# Fitting an antibody to a Burkholderia DUF6566 protein

The binder, an antibody Fv, covers one face of a helix and the neighbouring strands and loops on a DUF6566 domain-containing protein from Burkholderia. This surface mixes charged and hydrophobic side chains.

Target sequence: MHASEMFMGHEIRVEATRNERGAWVAHVRIFRDGAPVDLPAPELVTPEWLTCDEALRGGLDQGRIMLKTHDR

Starting binder: VH: QVQLVQSGAEVKKPGASVKVSCKASGYTFNREFINWMRQAPGQGLEWMGWIYTFNGITTYADKFQGRVTFTLDTSISTAYMELSRLRSDDTAVYYCARENYEIQSGNVFDIWGQGTLVTVSS VL: DVVMTQSPLSLPVTLGQPASISCRSSQSLVYSDGKSYLHWYLQKPGQSPQLLIYEGSNRFSGVPDRFSGSGSGTDFTLKISRVEAEDVGVYYCMQSFGIPPTFGQGTKLEIK

Folding the sequences together gives this model.
Amino acid sequence: MHASEMFMGHEIRVEATRNERGAWVAHVRIFRDGAPVDLPAPELVTPEWLTCDEALRGGLDQGRIMLKTHDR
Amino acid sequence: QVQLVQSGAEVKKPGASVKVSCKASGYTFNREFINWMRQAPGQGLEWMGWIYTFNGITTYADKFQGRVTFTLDTSISTAYMELSRLRSDDTAVYYCARENYEIQSGNVFDIWGQGTLVTVSS
Amino acid sequence: DVVMTQSPLSLPVTLGQPASISCRSSQSLVYSDGKSYLHWYLQKPGQSPQLLIYEGSNRFSGVPDRFSGSGSGTDFTLKISRVEAEDVGVYYCMQSFGIPPTFGQGTKLEIK
Repeated sequence: MHASEMFMGHEIRVEATRNERGAWVAHVRIFRDGAPVDLPAPELVTPEWLTCDEALRGGLDQGRIMLKTHDR
Repeated sequence: QVQLVQSGAEVKKPGASVKVSCKASGYTFNREFINWMRQAPGQGLEWMGWIYTFNGITTYADKFQGRVTFTLDTSISTAYMELSRLRSDDTAVYYCARENYEIQSGNVFDIWGQGTLVTVSS
Repeated sequence: DVVMTQSPLSLPVTLGQPASISCRSSQSLVYSDGKSYLHWYLQKPGQSPQLLIYEGSNRFSGVPDRFSGSGSGTDFTLKISRVEAEDVGVYYCMQSFGIPPTFGQGTKLEIK
């Protein structure tokens, strides 16, 4: 399950997968002009969601916060 | 017509707290950053931080960390800024603003509230 | 924090004449994407700020073409080709390159 959006000149890409408990987790990657950008993760503990769609949305929101907190 | 409408002017004594509201209309109050700025009389603008309207995640400028709290009431499309332990040098006009997300650089404020004068005097 | 310095602080101008406002930053505002993270606002008397120019040189929607922005690196300029009465107010540059975003101290434009 995948989603993406553009934010602040970057592409936020999210993959949602199920963990061993059957909960959905989001894997967030940030790209600029097709190249990955290494940004600090926003949390130490990965959030879990009940549905794939919630995980995709949550991952997109996490990507926005990563970009908003990035000091250039 | 997209707009941010703020609560009215306040007069406070030193040591008190103030809570300023910022109500959005004309658009969906979701997935956006509401920024807060202030402007002391005759002086420039100072950024205080933002709140993300989806989940309430905040960032505060270091100067205000520990004294300012941003909150939301999404049922009425409203953001709040509360500043505690007020001092006379907190006298300012306080603004909320939203960002224009079509501008790729980010952090560019295209819609501002009308401002709320907070006067702190003994 | 990035320090933003404007000059002049006070700018009396005759109607119909050009005006120029300078903004200098303590570090480069050009990011690896080639964009200048420098923006201009006008605060008219008794009003909240309004966006004029974003990313150094782009006019925001509804801004008259007599306003132009230029510059790169640490030195930026806002120009008004022919000042009108409605242009009175305080002009601020703001950088969004670093956190926190910071503003210049303002340039008050008045009609003399």

Every structure and binding outcome here is computed rather than measured. Numbering is sequential along each chain, and each mutant is built on the current lead, the best design so far.

## Heavy-chain N107D

Problem: Does N107D make the association less stable?

Solution: No, the predicted association becomes more stable. In CDR-H3, a hydrogen bond to target K68 becomes a salt bridge. Adding a complementary charge without extra bulk probably helps, although the pose also shifts. This mutant becomes the current lead.

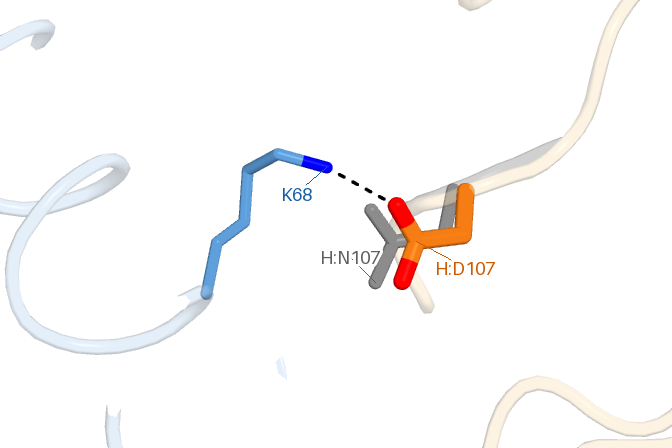
Heavy-chain N107D beside target K68, with the old side chain gray, the new one orange and target residues blue. Dashes in these pictures mark polar contacts in a single prediction; some don't hold up in repeat predictions, and the text doesn't count them.

## Heavy-chain Y101D

Problem: Does Y101D represent an improvement in binding?

Solution: No, it is a predicted regression. This CDR-H3 tyrosine rests against target R57 and R64, with a backbone hydrogen bond to R64. Aspartate finds no steady partner despite those positive charges, perhaps because it is too short. Tyrosine stays.

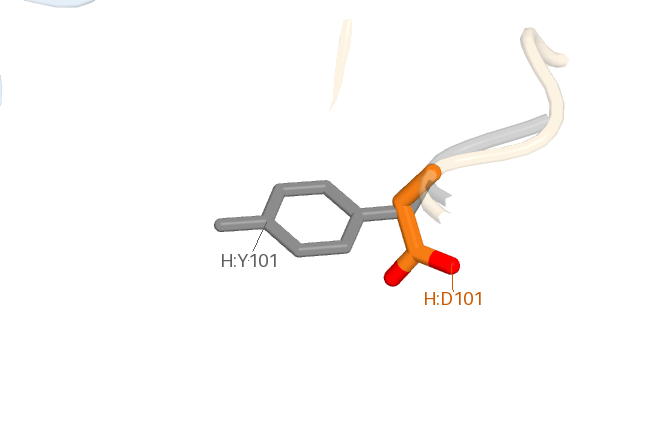
Heavy-chain Y101D, with no target residue close enough to draw.

## Heavy-chain R31A

Problem: Does the R31A mutant bind more tightly than the current lead?

Solution: No, predicted binding is far weaker. The CDR-H1 arginine lies against target W49 and R57, despite sharing the latter's charge. Alanine makes only a backbone hydrogen bond to target R64, and the pose shifts. The long side chain seems to help seat the binder, and it stays.

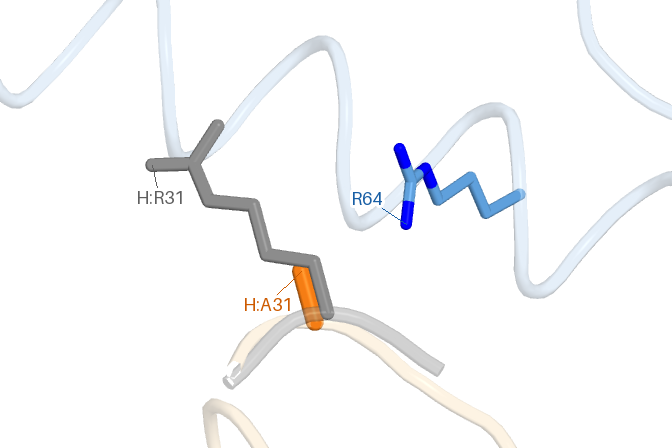
Heavy-chain R31A beside target R64.

## Heavy-chain G106F

Problem: Should G106F be considered a gain-of-binding change?

Solution: No, it is predicted to lose binding. The CDR-H3 glycine only grazes target F7 and M8, whereas phenylalanine presses against M8, H10 and R72. However, the pose shifts, and heavy-chain N55 and Y101 lose hydrogen bonds. Accommodating the ring may cost more than it returns, so glycine stays.

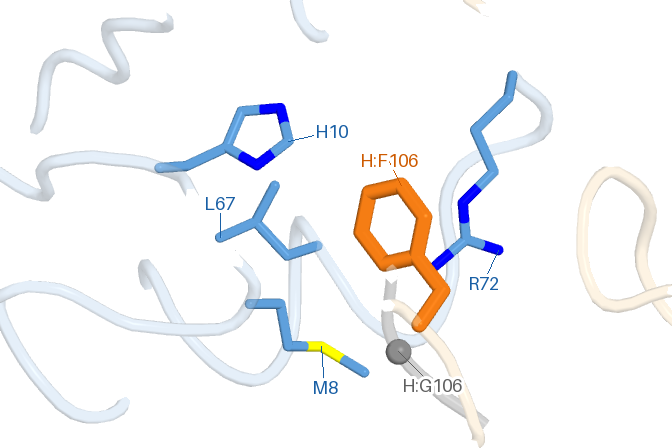
Heavy-chain G106F among target M8, H10, L67 and R72.

## Heavy-chain F54I

Problem: Does F54I affect how the binder holds the target?

Solution: It seems to: predicted binding improves. This CDR-H2 position trades contact with target W49 for D61. In the shifted pose, heavy-chain R31 leaves target R57 and forms a salt bridge with E5, though it nears the positive R64. The smaller side chain may permit a better overall fit. This mutant becomes the current lead.

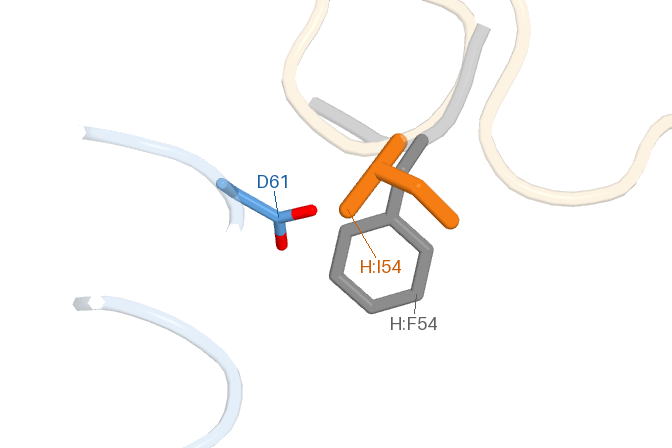
Heavy-chain F54I beside target D61.

## Heavy-chain Y52R and D107E, light-chain Y37W

Problem: If we make these changes together, do we lose affinity?

Solution: Yes, predicted affinity falls sharply. In CDR-H2, heavy-chain R52 replaces tyrosine's hydrogen bond to target D61 with a salt bridge, but brings positive charge near R64. Heavy-chain E107 pairs with target R72 as well as K68, and light-chain W37 in CDR-L1 adds contact with target M8. Meanwhile, heavy-chain R31 loses its salt bridges. No single change can be blamed, and none is kept.

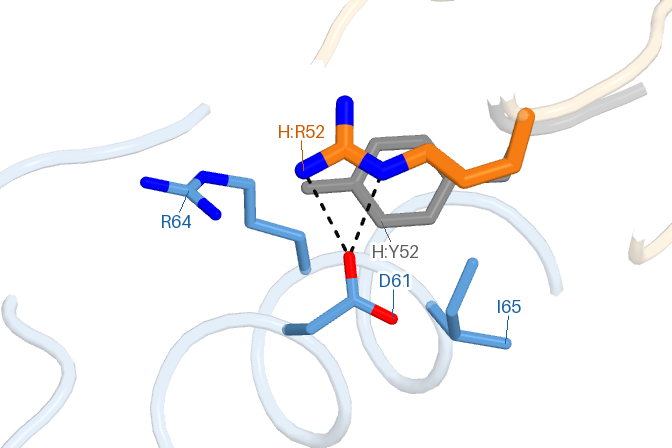
Heavy-chain Y52R beside target D61, R64 and I65.

## Heavy-chain N55T

Problem: Does N55T destabilize the complex?

Solution: No, computed stability is about the same. At this CDR-H2 position, both asparagine and threonine merely brush target D61, so there is probably little to gain or lose. The current lead stands.

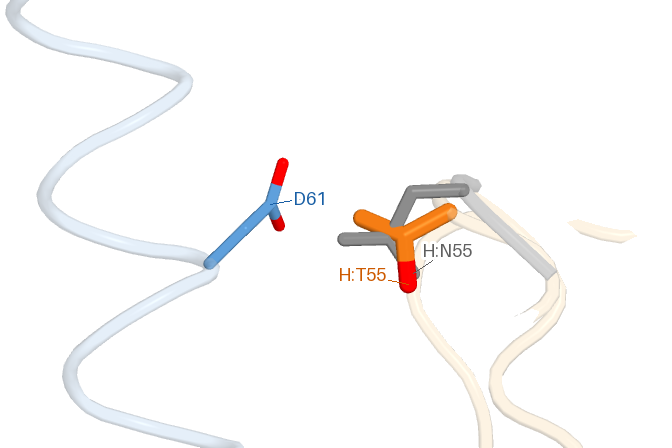
Heavy-chain N55T near target D61.

## Heavy-chain E99R and G106F, light-chain Y37F

Problem: Does this combination improve binding?

Solution: No, it is a large predicted regression. In CDR-H3, E99R puts a positive charge where glutamate paired with target K68, which could cause repulsion. G106F was already unfavorable alone, and Y37F removes the hydroxyl from a ring lying against target R72. The mutant cannot be placed reliably on the target, so the cause remains uncertain. None of the changes is kept.

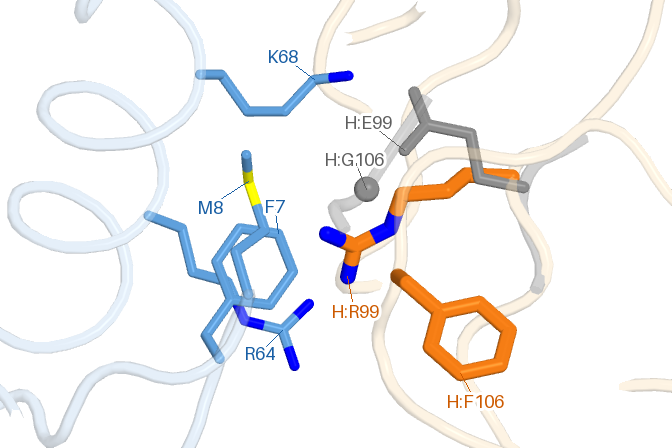
Heavy-chain G106F and E99R laid onto the earlier pose, with target F7, M8, R64 and K68.

## Heavy-chain F33L

Problem: Does the F33L mutant bind more tightly than the current lead?

Solution: No, modelled binding is much weaker. The CDR-H1 phenylalanine nestles among target F7, R64, I65 and K68, while leucine reaches only K68. A broad ring probably covers the hydrophobic residues and the hydrocarbon stems of arginine and lysine better. Phenylalanine stays.

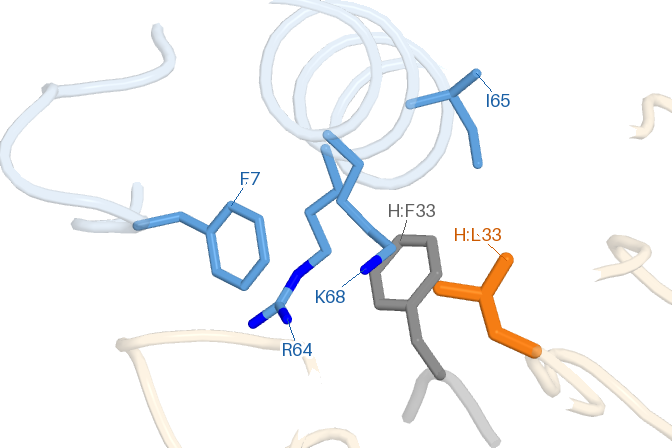
Heavy-chain F33L among target F7, R64, I65 and K68.

## Heavy-chain N55T and Y101R, light-chain G98S

Problem: Should this be considered a gain-of-binding mutant?

Solution: Yes, it is predicted to gain binding. Heavy-chain Y101 touched target F7; arginine instead forms a salt bridge with D61 and lies along R64, making a backbone hydrogen bond despite their like charges. In CDR-L3, light-chain S98 hydrogen-bonds to target D71, which glycine hardly reached. Heavy-chain T55 only skims target E43. N55T was neutral alone, so the other changes are likelier contributors, but their effects cannot be separated. All three enter the current lead.

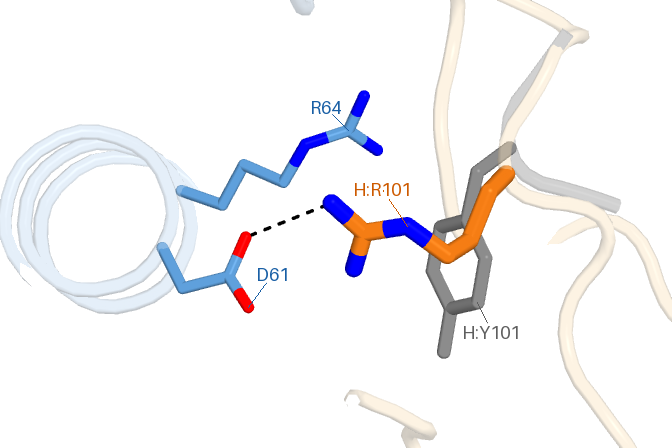
Heavy-chain Y101R beside target D61 and R64.

## Light-chain S98R

Problem: Does S98R affect binding?

Solution: It doesn't appear to in the prediction. Serine's hydrogen bond to target D71 gives way to one from arginine to the backbone of target R72, plausibly an even trade. Serine stays.

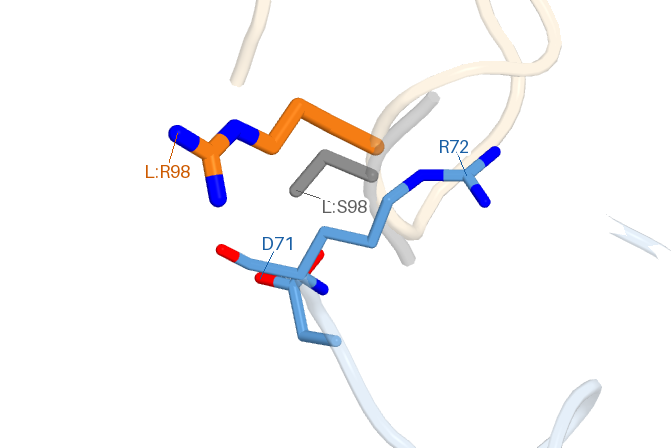
Light-chain S98R beside target D71 and R72.

## Heavy-chain I57R

Problem: If we make I57R, do we lose affinity?

Solution: No, predicted affinity holds about level. This CDR-H2 position keeps contact with target I65 but leaves E43. Heavy-chain R101 loses its salt bridge to target D61, while heavy-chain Y52 gains a hydrogen bond to target R64, which may partly compensate. Isoleucine stays.

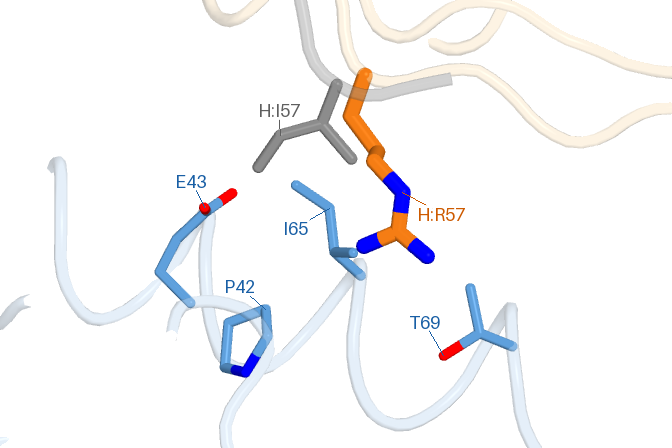
Heavy-chain I57R with target P42, E43, I65 and T69.

## Heavy-chain R31Y, W50Q and T55N

Problem: Do these changes make the association less stable?

Solution: Yes, the modelled association is far less stable. Heavy-chain Y31 touches target R57 and G58 but lacks arginine's salt bridge to D61. In CDR-H2, heavy-chain W50 covered target I65, K68 and T69, whereas glutamine scarcely reaches K68. Heavy-chain N55 gains a hydrogen bond to target E43. Losing the charge, the ring or both may explain the drop. None of the changes is kept.

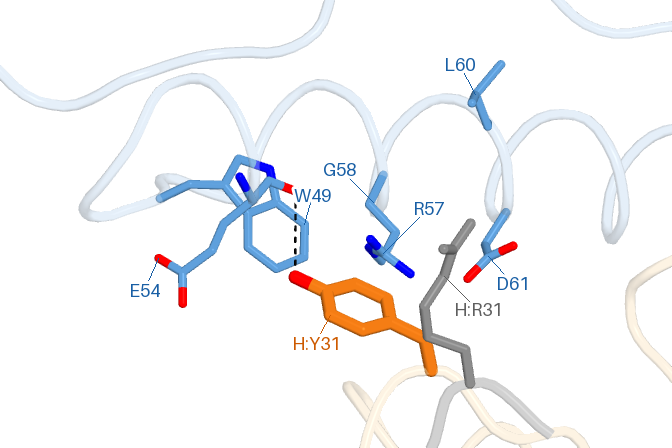
Heavy-chain R31Y with target W49, E54, R57, G58, L60 and D61.

## Heavy-chain Q104P

Problem: Is Q104P an improvement?

Solution: No, predicted binding is neither better nor worse. Proline gives up this CDR-H3 position's contact with target M6 but preserves the backbone-to-backbone hydrogen bond with M8, suggesting that the side chain matters little. Glutamine stays.

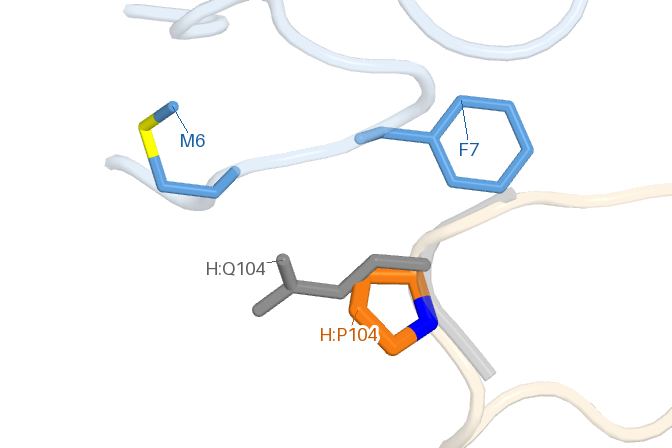
Heavy-chain Q104P beside target M6 and F7.

## Light-chain S96W

Problem: Does the S96W mutant bind more tightly than the current lead?

Solution: No, binding is expected to weaken. The CDR-L3 serine hardly meets target R72, while tryptophan leans on K68 and makes a backbone hydrogen bond to R72. Across the interface, heavy-chain R31 changes partners and heavy-chain I57 leaves target E43. The added bulk may disturb the wider fit, so serine stays.

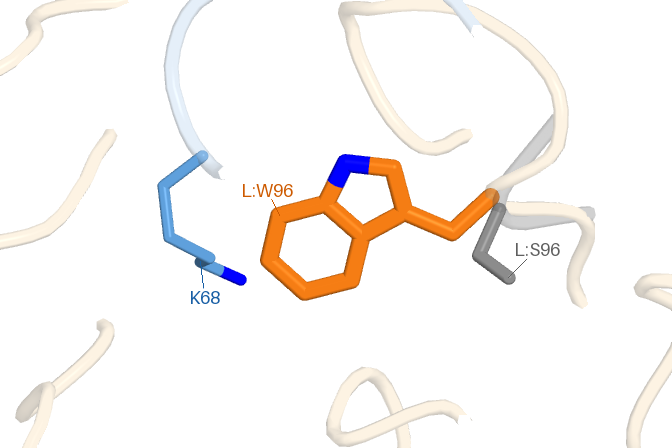
Light-chain S96W beside target K68.

## Light-chain Y37V

Problem: Does Y37V count as a gain of binding?

Solution: No, the predicted effect is neutral. Tyrosine touches target M8 and R72 and hydrogen-bonds to the G9 backbone, while valine makes no lasting contact. Nearby light-chain Y31 moves onto target M8, possibly making up the loss. Tyrosine stays.

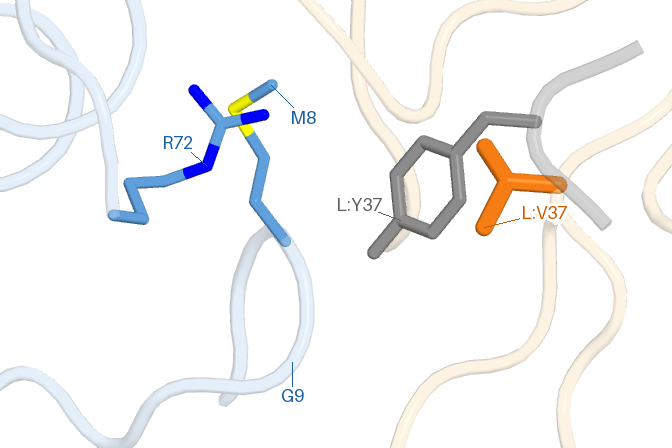
Light-chain Y37V with target M8, G9 and R72.

## What the target wants

The best design carries heavy-chain F54I, N55T, Y101R and N107D with light-chain G98S. Its interface is confidently modelled, and its predicted binding is far better than the starting binder's.

Final binder: VH: QVQLVQSGAEVKKPGASVKVSCKASGYTFNREFINWMRQAPGQGLEWMGWIYTITGITTYADKFQGRVTFTLDTSISTAYMELSRLRSDDTAVYYCARENREIQSGDVFDIWGQGTLVTVSS VL: DVVMTQSPLSLPVTLGQPASISCRSSQSLVYSDGKSYLHWYLQKPGQSPQLLIYEGSNRFSGVPDRFSGSGSGTDFTLKISRVEAEDVGVYYCMQSFSIPPTFGQGTKLEIK

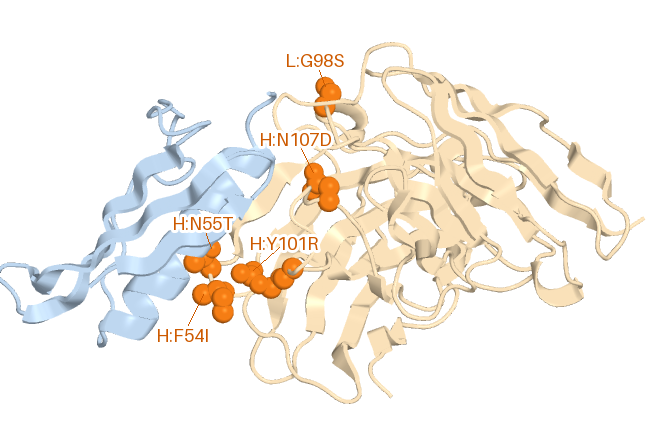
The final complex, with the target pale blue, the binder pale orange and the changed side chains as orange spheres.

The predictions favor aromatic cover over target I65 and K68, most clearly from heavy-chain F33 and probably from W50 and Y52. They favor acidic partners for target K68, with aspartate at heavy-chain 107 and probably glutamate at 99. Around target D61, they favor arginine at heavy-chain 31 and isoleucine over phenylalanine at 54. Heavy-chain R101 facing target D61 and light-chain S98 facing target D71 are supported only in combination.

Heavy-chain 55, 57 and 104 and light-chain 37 and 98 tolerate the single changes tried. The predictions discourage shrinking heavy-chain 31 or 33, placing aspartate at heavy-chain 101, and adding large rings at heavy-chain 106 or light-chain 96, where new local contacts come with a poorer interface overall.